# Reading a minibinder interface on an SCP domain protein

The target is an SCP domain-containing protein from an Actinomycetota bacterium, and the sequence shown may be just one domain of it. The binder is an 88-residue minibinder.

Target sequence: MCSCRYLTLFLAVGSVAGAGGGSCYSHSKKDRSLAKRTNRARSNQDVAKLSLDPQLSYVAKRHSRSMASKNTLYHTASLGSLVTRWKTLGENVGYAGSVKSVHRAFMNSAGHKANILKSGYKNFGVGVVKKGGRIWATVVFEARKNPGTTLKMPSC

Starting binder: MVSVSVSVDEDGNAVVELAEDRPPLDDRFGALASIYIVLPGPVRIYIVEVEFGDASYALTLELVRREDDPASGRRKLTYRPSLRRLDD

Predicted starting complex, target first:
Amino acid sequence: MCSCRYLTLFLAVGSVAGAGGGSCYSHSKKDRSLAKRTNRARSNQDVAKLSLDPQLSYVAKRHSRSMASKNTLYHTASLGSLVTRWKTLGENVGYAGSVKSVHRAFMNSAGHKANILKSGYKNFGVGVVKKGGRIWATVVFEARKNPGTTLKMPSC
Amino acid sequence: MVSVSVSVDEDGNAVVELAEDRPPLDDRFGALASIYIVLPGPVRIYIVEVEFGDASYALTLELVRREDDPASGRRKLTYRPSLRRLDD
């Protein structure tokens, strides 16, 4: 039988300096739903699952907010400058009535499906925004082990 | 139809975007796809094969302009891309 003591409340000065790299990023429920569907599609084709990266997701989320705000579908301008330590990038952008519908639309399109199933990718980022009765989605795919962004990640 | 654009990064590499050039379907749904690749450079002419979607393409990038920027110390390179589908 393990003897466990209750942790008393400590007032501790944090020893960890704030990171510029986005240590506190949180994915929404819709983000996680699209990420899960993306990796399920890869698993169904015997392709390795991608690692969901907070820096790539922040890039994707900011872009989805921009598309939703402008009510316009377009790729992230200068994506290759916003993402660091990359060798190959892919981007899917879309809107639909639901996360399920936008993913289905991606899988029914050769270019989008090719991005989702490309075996060389290692990481991805997902950003979903709901506005105006639509789901706006951006997915960024990346082939390196340790992707990054030039954007300032949100603070805790 | 696939469109191509190219830019140059801080290290002189060509950064190529291939994007699906396809009209919106309707008010309920729209989607665009792209890929980006890095070609080590600087090089005067790139001749490469790239895959996008279910097809392969011959991509040529020809250096058509070089402009030095003394303020930044950087060199601005401009390429003319051409893209040809290799499949029927």

The site on the target includes a strand running from T88 to A96, with the loop residues W86 and K87 just before it. Around it lie a loop bearing L73, H75 and T76, and helical segments that contribute L79, A105, F106, A110, G111, H112 and N115.

Nothing here comes from a lab measurement: the structures are predictions, and each outcome is a computed judgement of the interface. Every variant is built on the best design so far, called the parent, and compared with it. The first parent is the starting binder, which cannot be placed on the target with confidence.

## 1. A31Y, A33M and I35T

Making A31Y, A33M and I35T together in the binder's third strand is predicted to be damaging. Two alanines become much bulkier, while a hydrophobic isoleucine becomes a smaller, polar threonine. Neither parent nor variant has a dependable position on the target, so contacts cannot explain the decline. The parent stays.

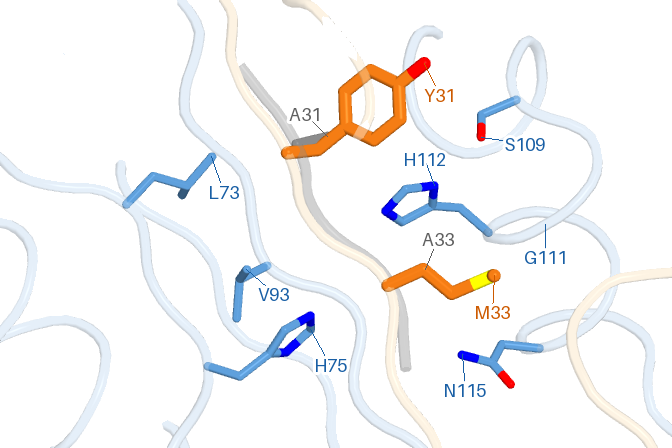
Binder substitutions A31Y and A33M near target L73, H75, V93 and H112, with old side chains in gray, new ones in orange and target residues in blue. In every panel, a dashed line is a polar contact in that particular model; a bond that most other predictions lack is treated as absent in the text.

## 2. V15A and A19L

With V15A and A19L in the binder's second strand, computed binding goes down. One hydrophobic side chain shrinks and the other grows, which could alter how the binder's own sheet fits together. The docking is too uncertain to support an explanation at the interface, and both substitutions are dropped.

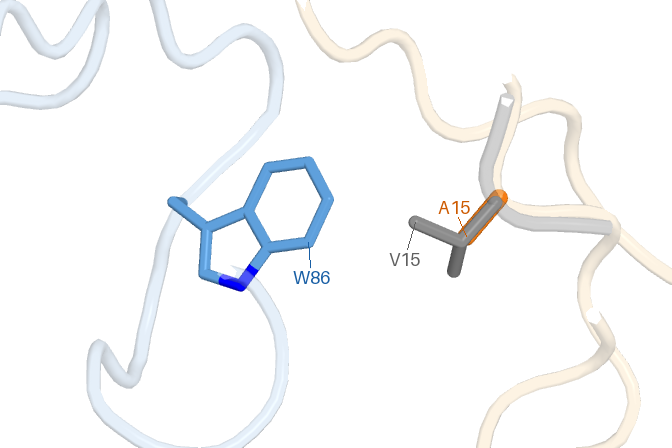
The binder's V15A substitution, drawn with target W86.

## 3. R22K, D27E and V38T

The loop substitutions R22K and D27E, combined with V38T in the third strand, are predicted to be tolerated, with no real gain or loss. All are fairly conservative: the first two preserve charge, and threonine has roughly the shape of valine. The binder's placement remains unresolved, and none is carried forward.

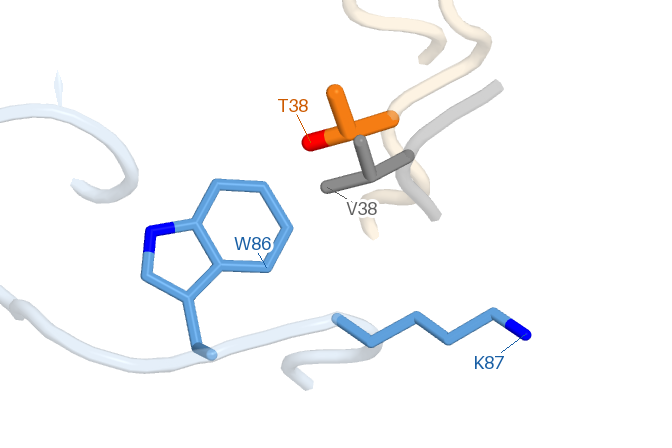
V38T on the binder, alongside target W86 and K87.

## 4. Y36F

On its own, Y36F in the binder's third strand ranks lower than the parent and is set aside. Phenylalanine keeps the aromatic ring but lacks tyrosine's hydroxyl, which suggests that the hydroxyl is useful. Without a trustworthy complex, no partner can be assigned to it here.

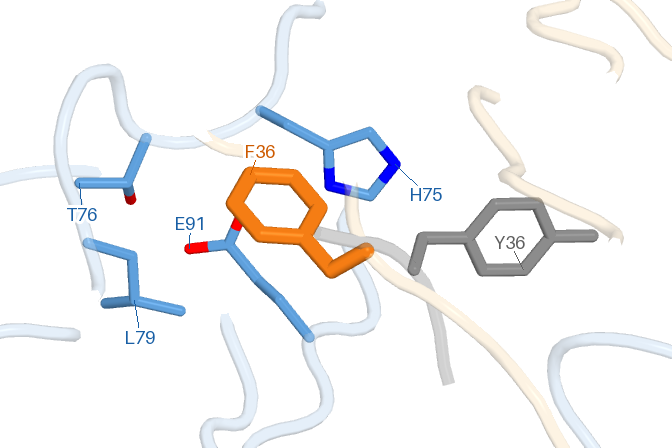
Binder Y36F with target H75, T76, L79 and E91, the old binder superimposed on the new pose.

## 5. E20R, I35R and Y36P

When E20R in the second strand joins I35R and Y36P in the third, predicted affinity falls. The arginines make the binder more positive, and proline removes both an aromatic ring and the backbone NH that a strand uses for pairing. Any of these might matter, but there are no reliable contacts to decide among them. The parent is unchanged.

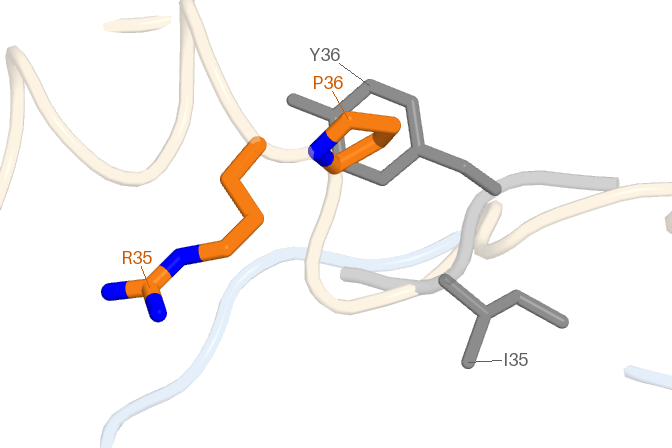
Binder I35R and Y36P, with the old binder laid over the new pose and no target residue near enough to draw.

## 6. A33G, Y36W and I37M

The third-strand combination A33G, Y36W and I37M is predicted to weaken binding, and it is not kept. Glycine loosens the backbone, tryptophan enlarges the aromatic side chain, and methionine gives up the beta branching that suits a strand. A less well ordered strand is one possible cause, though the modelled complex is too doubtful to confirm it.

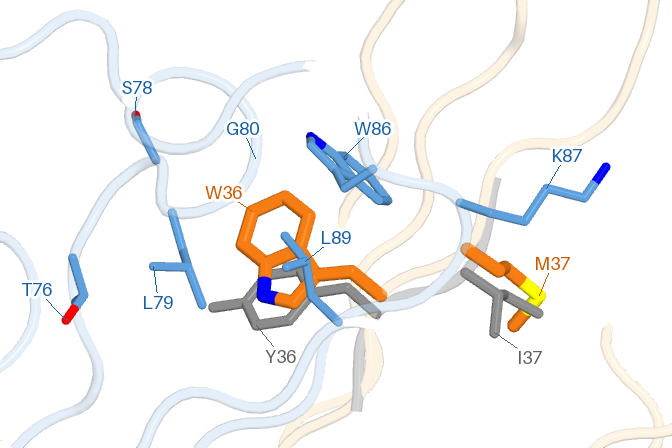
Binder Y36W and I37M among target T76, L79, W86, K87 and L89.

## 7. E20N

The variant carrying E20N ranks about level with the parent. Removing this negative charge from the binder's second strand leaves it without a well-defined way to sit on the target, and the glutamate is retained.

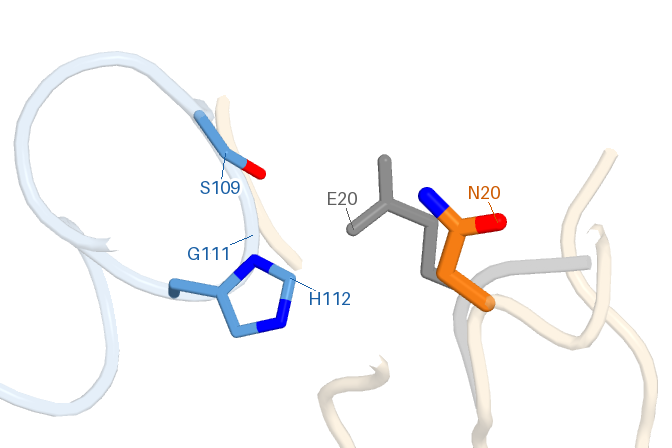
E20N on the binder, shown with target S109, G111 and H112.

## 8. D54S

With D54S in a binder loop, computed binding is essentially unchanged. Serine is small and polar but lacks aspartate's charge. A neutral result in a binder that has no settled placement says little about what the position needs, and the starting design remains the parent.

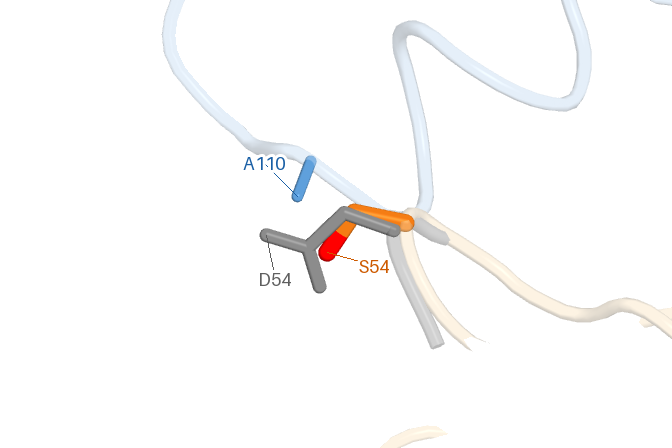
The binder's D54S substitution beside target A110.

## 9. A31I

The single substitution A31I, in the third strand, is predicted to strengthen binding greatly, and this variant becomes the parent. The binder now docks with confidence, with its I31 nestled against target A105, F106 and H112.

Isoleucine plausibly fills a largely hydrophobic patch that alanine is too short to cover, and its beta branching also favors a strand. Bulk alone may not be enough, since tyrosine at this position brings no gain in variant 1, although other substitutions accompany it there.

The rest of the interface can now be read. The binder's third strand runs antiparallel to the target's strand, with backbone hydrogen bonds joining binder G30, L32, S34 and Y36 to target Y95, V93, E91 and L89, respectively. Binder Y36 also hydrogen-bonds through its side chain to the backbone of target T76, a possible reason for the cost of losing its hydroxyl in variant 4.

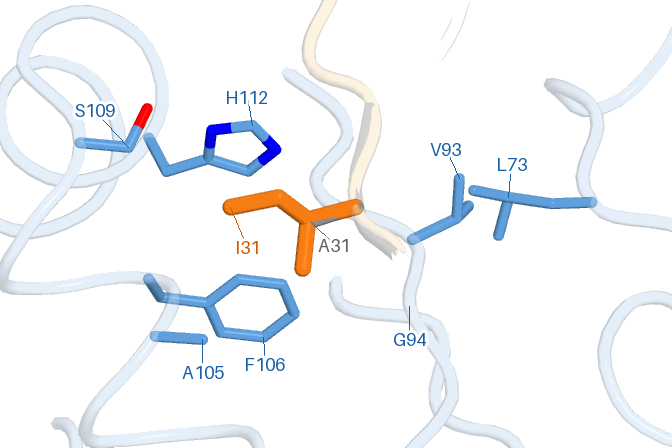
Binder A31I with target V93, A105, F106 and H112 among the surrounding residues.

## 10. E17Q, A33P and V38A

Adding E17Q in the second strand, with A33P and V38A in the third, is predicted to be advantageous. All three are carried forward.

Binder Q17 only grazes target H75, as the glutamate does in the parent. Binder P33 rests against target G111 and H112 like the alanine it replaces, keeping a backbone hydrogen bond to H75 while losing the one to H112. Binder A38 maintains contact with target W86 and gains a main-chain hydrogen bond with target K87.

The smaller side chain at binder position 38 may let the two backbones pair over a longer stretch. Proline often disrupts strands, but here it might hold a useful local bend. Because the substitutions arrive together, the gain cannot be assigned to any one.

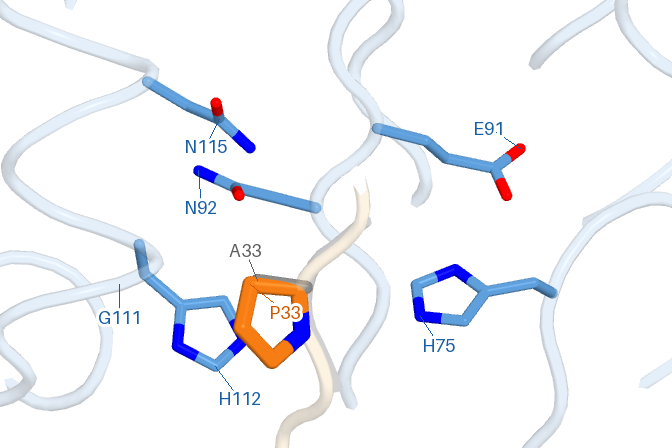
A33P on the binder, near target H75, G111, H112 and N115.

## 11. S34G and A38L

With S34G and A38L in the third strand, predicted affinity falls sharply, so the parent stays. Binder S34 normally lies against target H75 and hydrogen-bonds to it, while its backbone bonds to target E91 and N115. Glycine keeps none of this, only brushing target G111 and H112 as the binder shifts position.

Binder L38 still meets target W86, but the backbone bond with target K87 disappears. Added flexibility in the middle of the strand and added bulk at its end could each disturb the pairing.

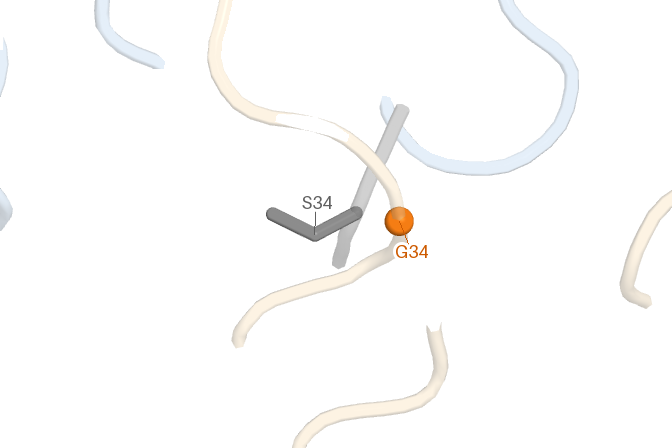
Binder S34G, with the old binder overlaid on the new pose and no target residue within drawing range.

## 12. S34L

S34L alone is predicted to be severely damaging and is rejected. The binder no longer has a credible placement on the target. Leucine cannot reproduce serine's side-chain hydrogen bond to target H75, and it may be too large for the space beside the backbone pairing with target E91. Taken with the glycine variant, this suggests that binder position 34 benefits from both a hydroxyl and a compact shape.

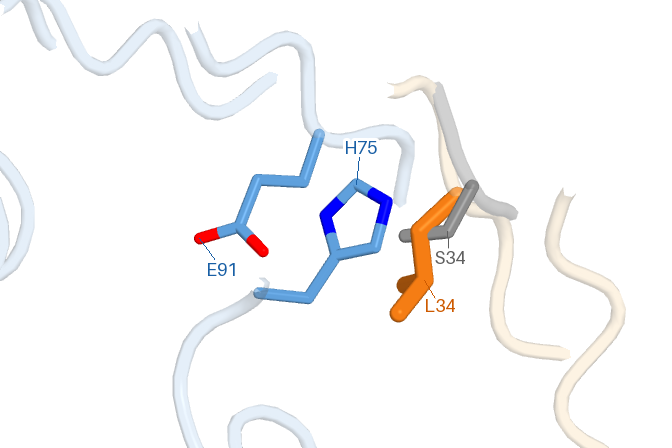
Binder S34L with target H75 and E91, the variant superimposed on the earlier design's pose.

## 13. L32H, S34T and I35L

The third-strand variant L32H, S34T and I35L ranks far lower, and the parent is kept. Binder H32 loses leucine's contact with target L73 but gains hydrogen bonds to target H75. Binder T34 preserves the backbone bonds to target E91 and N115, yet loses serine's hydrogen bond to H75. Binder position 35 makes only glancing contact with either side chain.

The binder also shifts, and its Y36 loses the hydrogen bond to the backbone of target T76. Threonine's extra methyl group or the new histidine may nudge the strand out of place, but the effects cannot be separated. New hydrogen bonds in one spot need not make up for losses elsewhere.

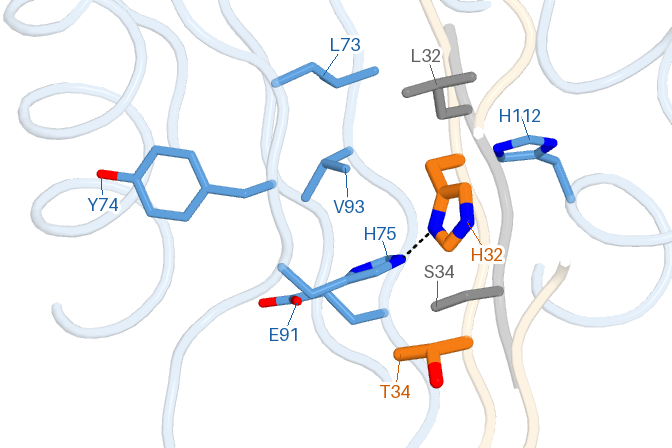
Binder L32H and S34T, drawn with target L73, H75, E91, V93 and H112.

## 14. G30V and D54L

Pairing G30V in the third strand with D54L in a loop sends computed binding steeply down, and neither is kept. In the parent, binder G30 pairs with the backbone of target Y95, and binder D54 leans on target A110. The variant cannot be positioned reliably.

Glycine may allow a close approach or a backbone shape that valine cannot match. The loop change could also contribute, since the neutral D54S result comes from a binder without a defined interface.

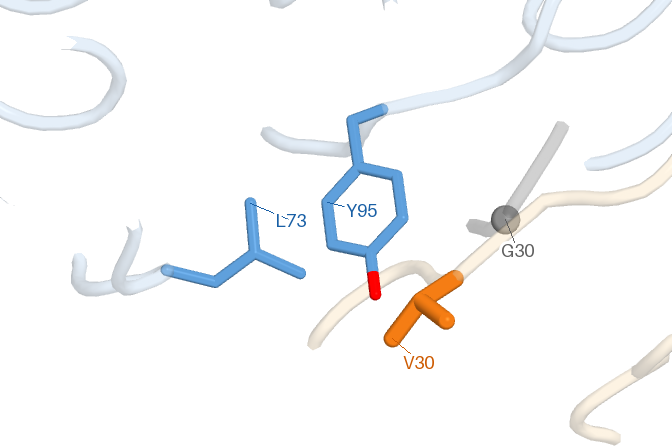
G30V on the binder, with target L73 and Y95.

## 15. I31Q, P33F and I35A

Together, I31Q, P33F and I35A in the third strand are predicted to weaken binding drastically. The docking becomes uncertain, and the parent stands.

Glutamine puts a polar amide where binder I31 meets target A105, F106 and H112, so the loss fits a preference for a hydrophobic side chain there. Phenylalanine may also be too large for the spot that binder P33 occupies against target G111 and H112. Binder I35 has little contact with the target, but trimming it could affect the strand itself.

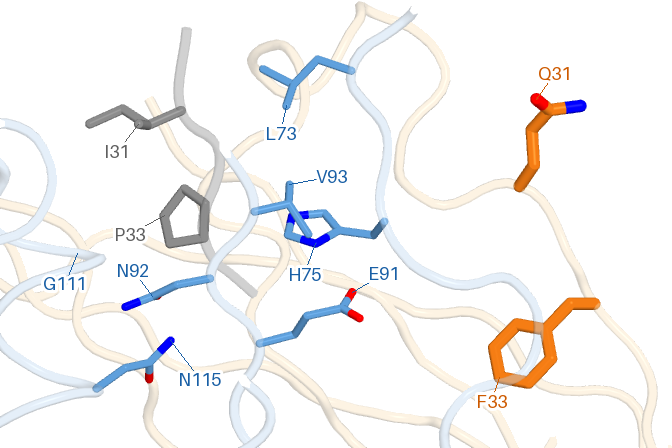
Binder I31Q and P33F with target L73, H75, V93 and G111, the variant laid over the earlier design's pose.

## 16. P33L, Y36F and D54N

The combination of P33L, Y36F and D54N ranks much lower and is discarded. It too lacks a dependable placement.

In the parent, binder Y36 sets its ring against target L79, W86 and L89 and offers its hydroxyl to the backbone of target T76. Phenylalanine cannot make that side-chain bond, and Y36F alone already ranks lower in variant 4. Leucine adds bulk at binder position 33, and asparagine removes a charge beside target A110, so the large drop may have several causes.

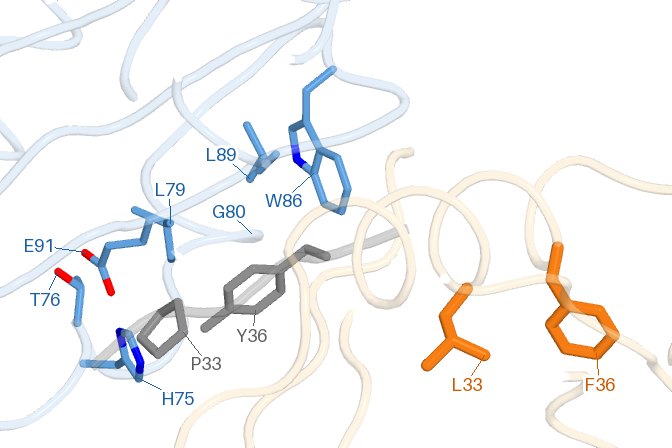
Binder P33L and Y36F with target H75, T76, L79, W86 and L89, the variant overlaid on the earlier design's pose.

## 17. P24F and L32T

With P24F in a loop and L32T in the third strand, predicted affinity rises, and both substitutions are adopted. Binder position 24 makes no consistent contact with the target as either residue. Binder T32 does what the leucine does, touching target L73 and H75 while its backbone hydrogen-bonds to target V93 and H112.

The contacts therefore do not explain the gain. Threonine's preference for strands might steady the paired segment, or replacing proline might relax the loop.

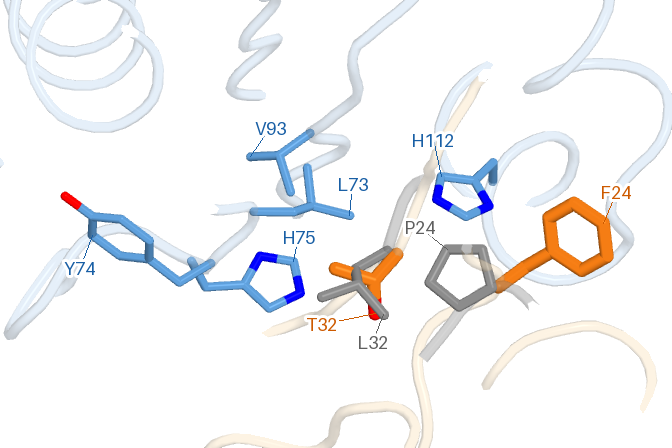
Binder P24F and L32T, shown with target L73, H75, V93 and H112.

## The resulting design

Variant 17 is the best design overall and ranks far higher than the start, with a confidently predicted interface. It carries E17Q, P24F, A31I, L32T, A33P and V38A.

Final binder: MVSVSVSVDEDGNAVVQLAEDRPFLDDRFGITPSIYIALPGPVRIYIVEVEFGDASYALTLELVRREDDPASGRRKLTYRPSLRRLDD

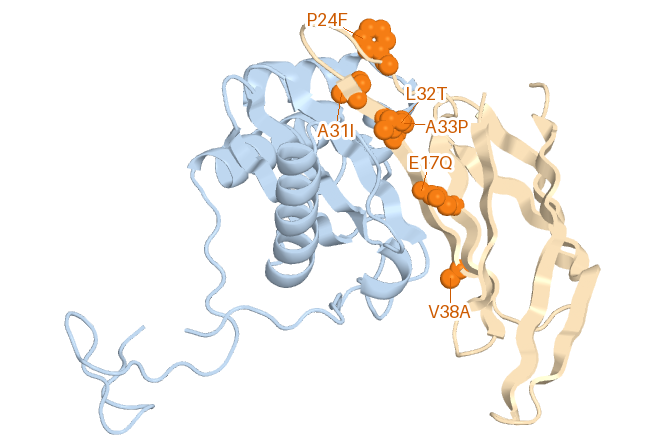
The whole final complex, with the target in pale blue, the binder in pale orange and side chains that differ from the start as orange spheres.

## What this target wants from a binder

The predictions favor a binder strand that pairs with the target's backbone, joining binder positions 30, 32, 34, 36 and 38 to target Y95, V93, E91, L89 and K87.

Single substitutions give the clearest guidance on side chains. Binder position 31 does best with a branched hydrophobe, isoleucine, against target A105, F106 and H112. Position 34 favors a small serine that can hydrogen-bond to target H75. Position 36 favors tyrosine, with its ring against target L79, W86 and L89 and its hydroxyl reaching the backbone of T76.

Grouped substitutions give softer support for glycine at binder position 30, threonine at 32, proline at 33 and alanine at 38. Around this strand, binder V15 meets target W86, binder L25 meets target L73, binder F29 covers target A96 and A105, and binder D54 touches target A110. The backbones of binder D26 and D27 bond to target Y95 and R134, respectively. How much these outer contacts contribute is not established.

The predictions argue against leucine at binder position 34 and against removing the hydroxyl at 36. More tentatively, they disfavor glycine or threonine at 34, a polar residue at 31, and larger side chains at 30, 33 or 38, where the binder appears to need a close approach to the target.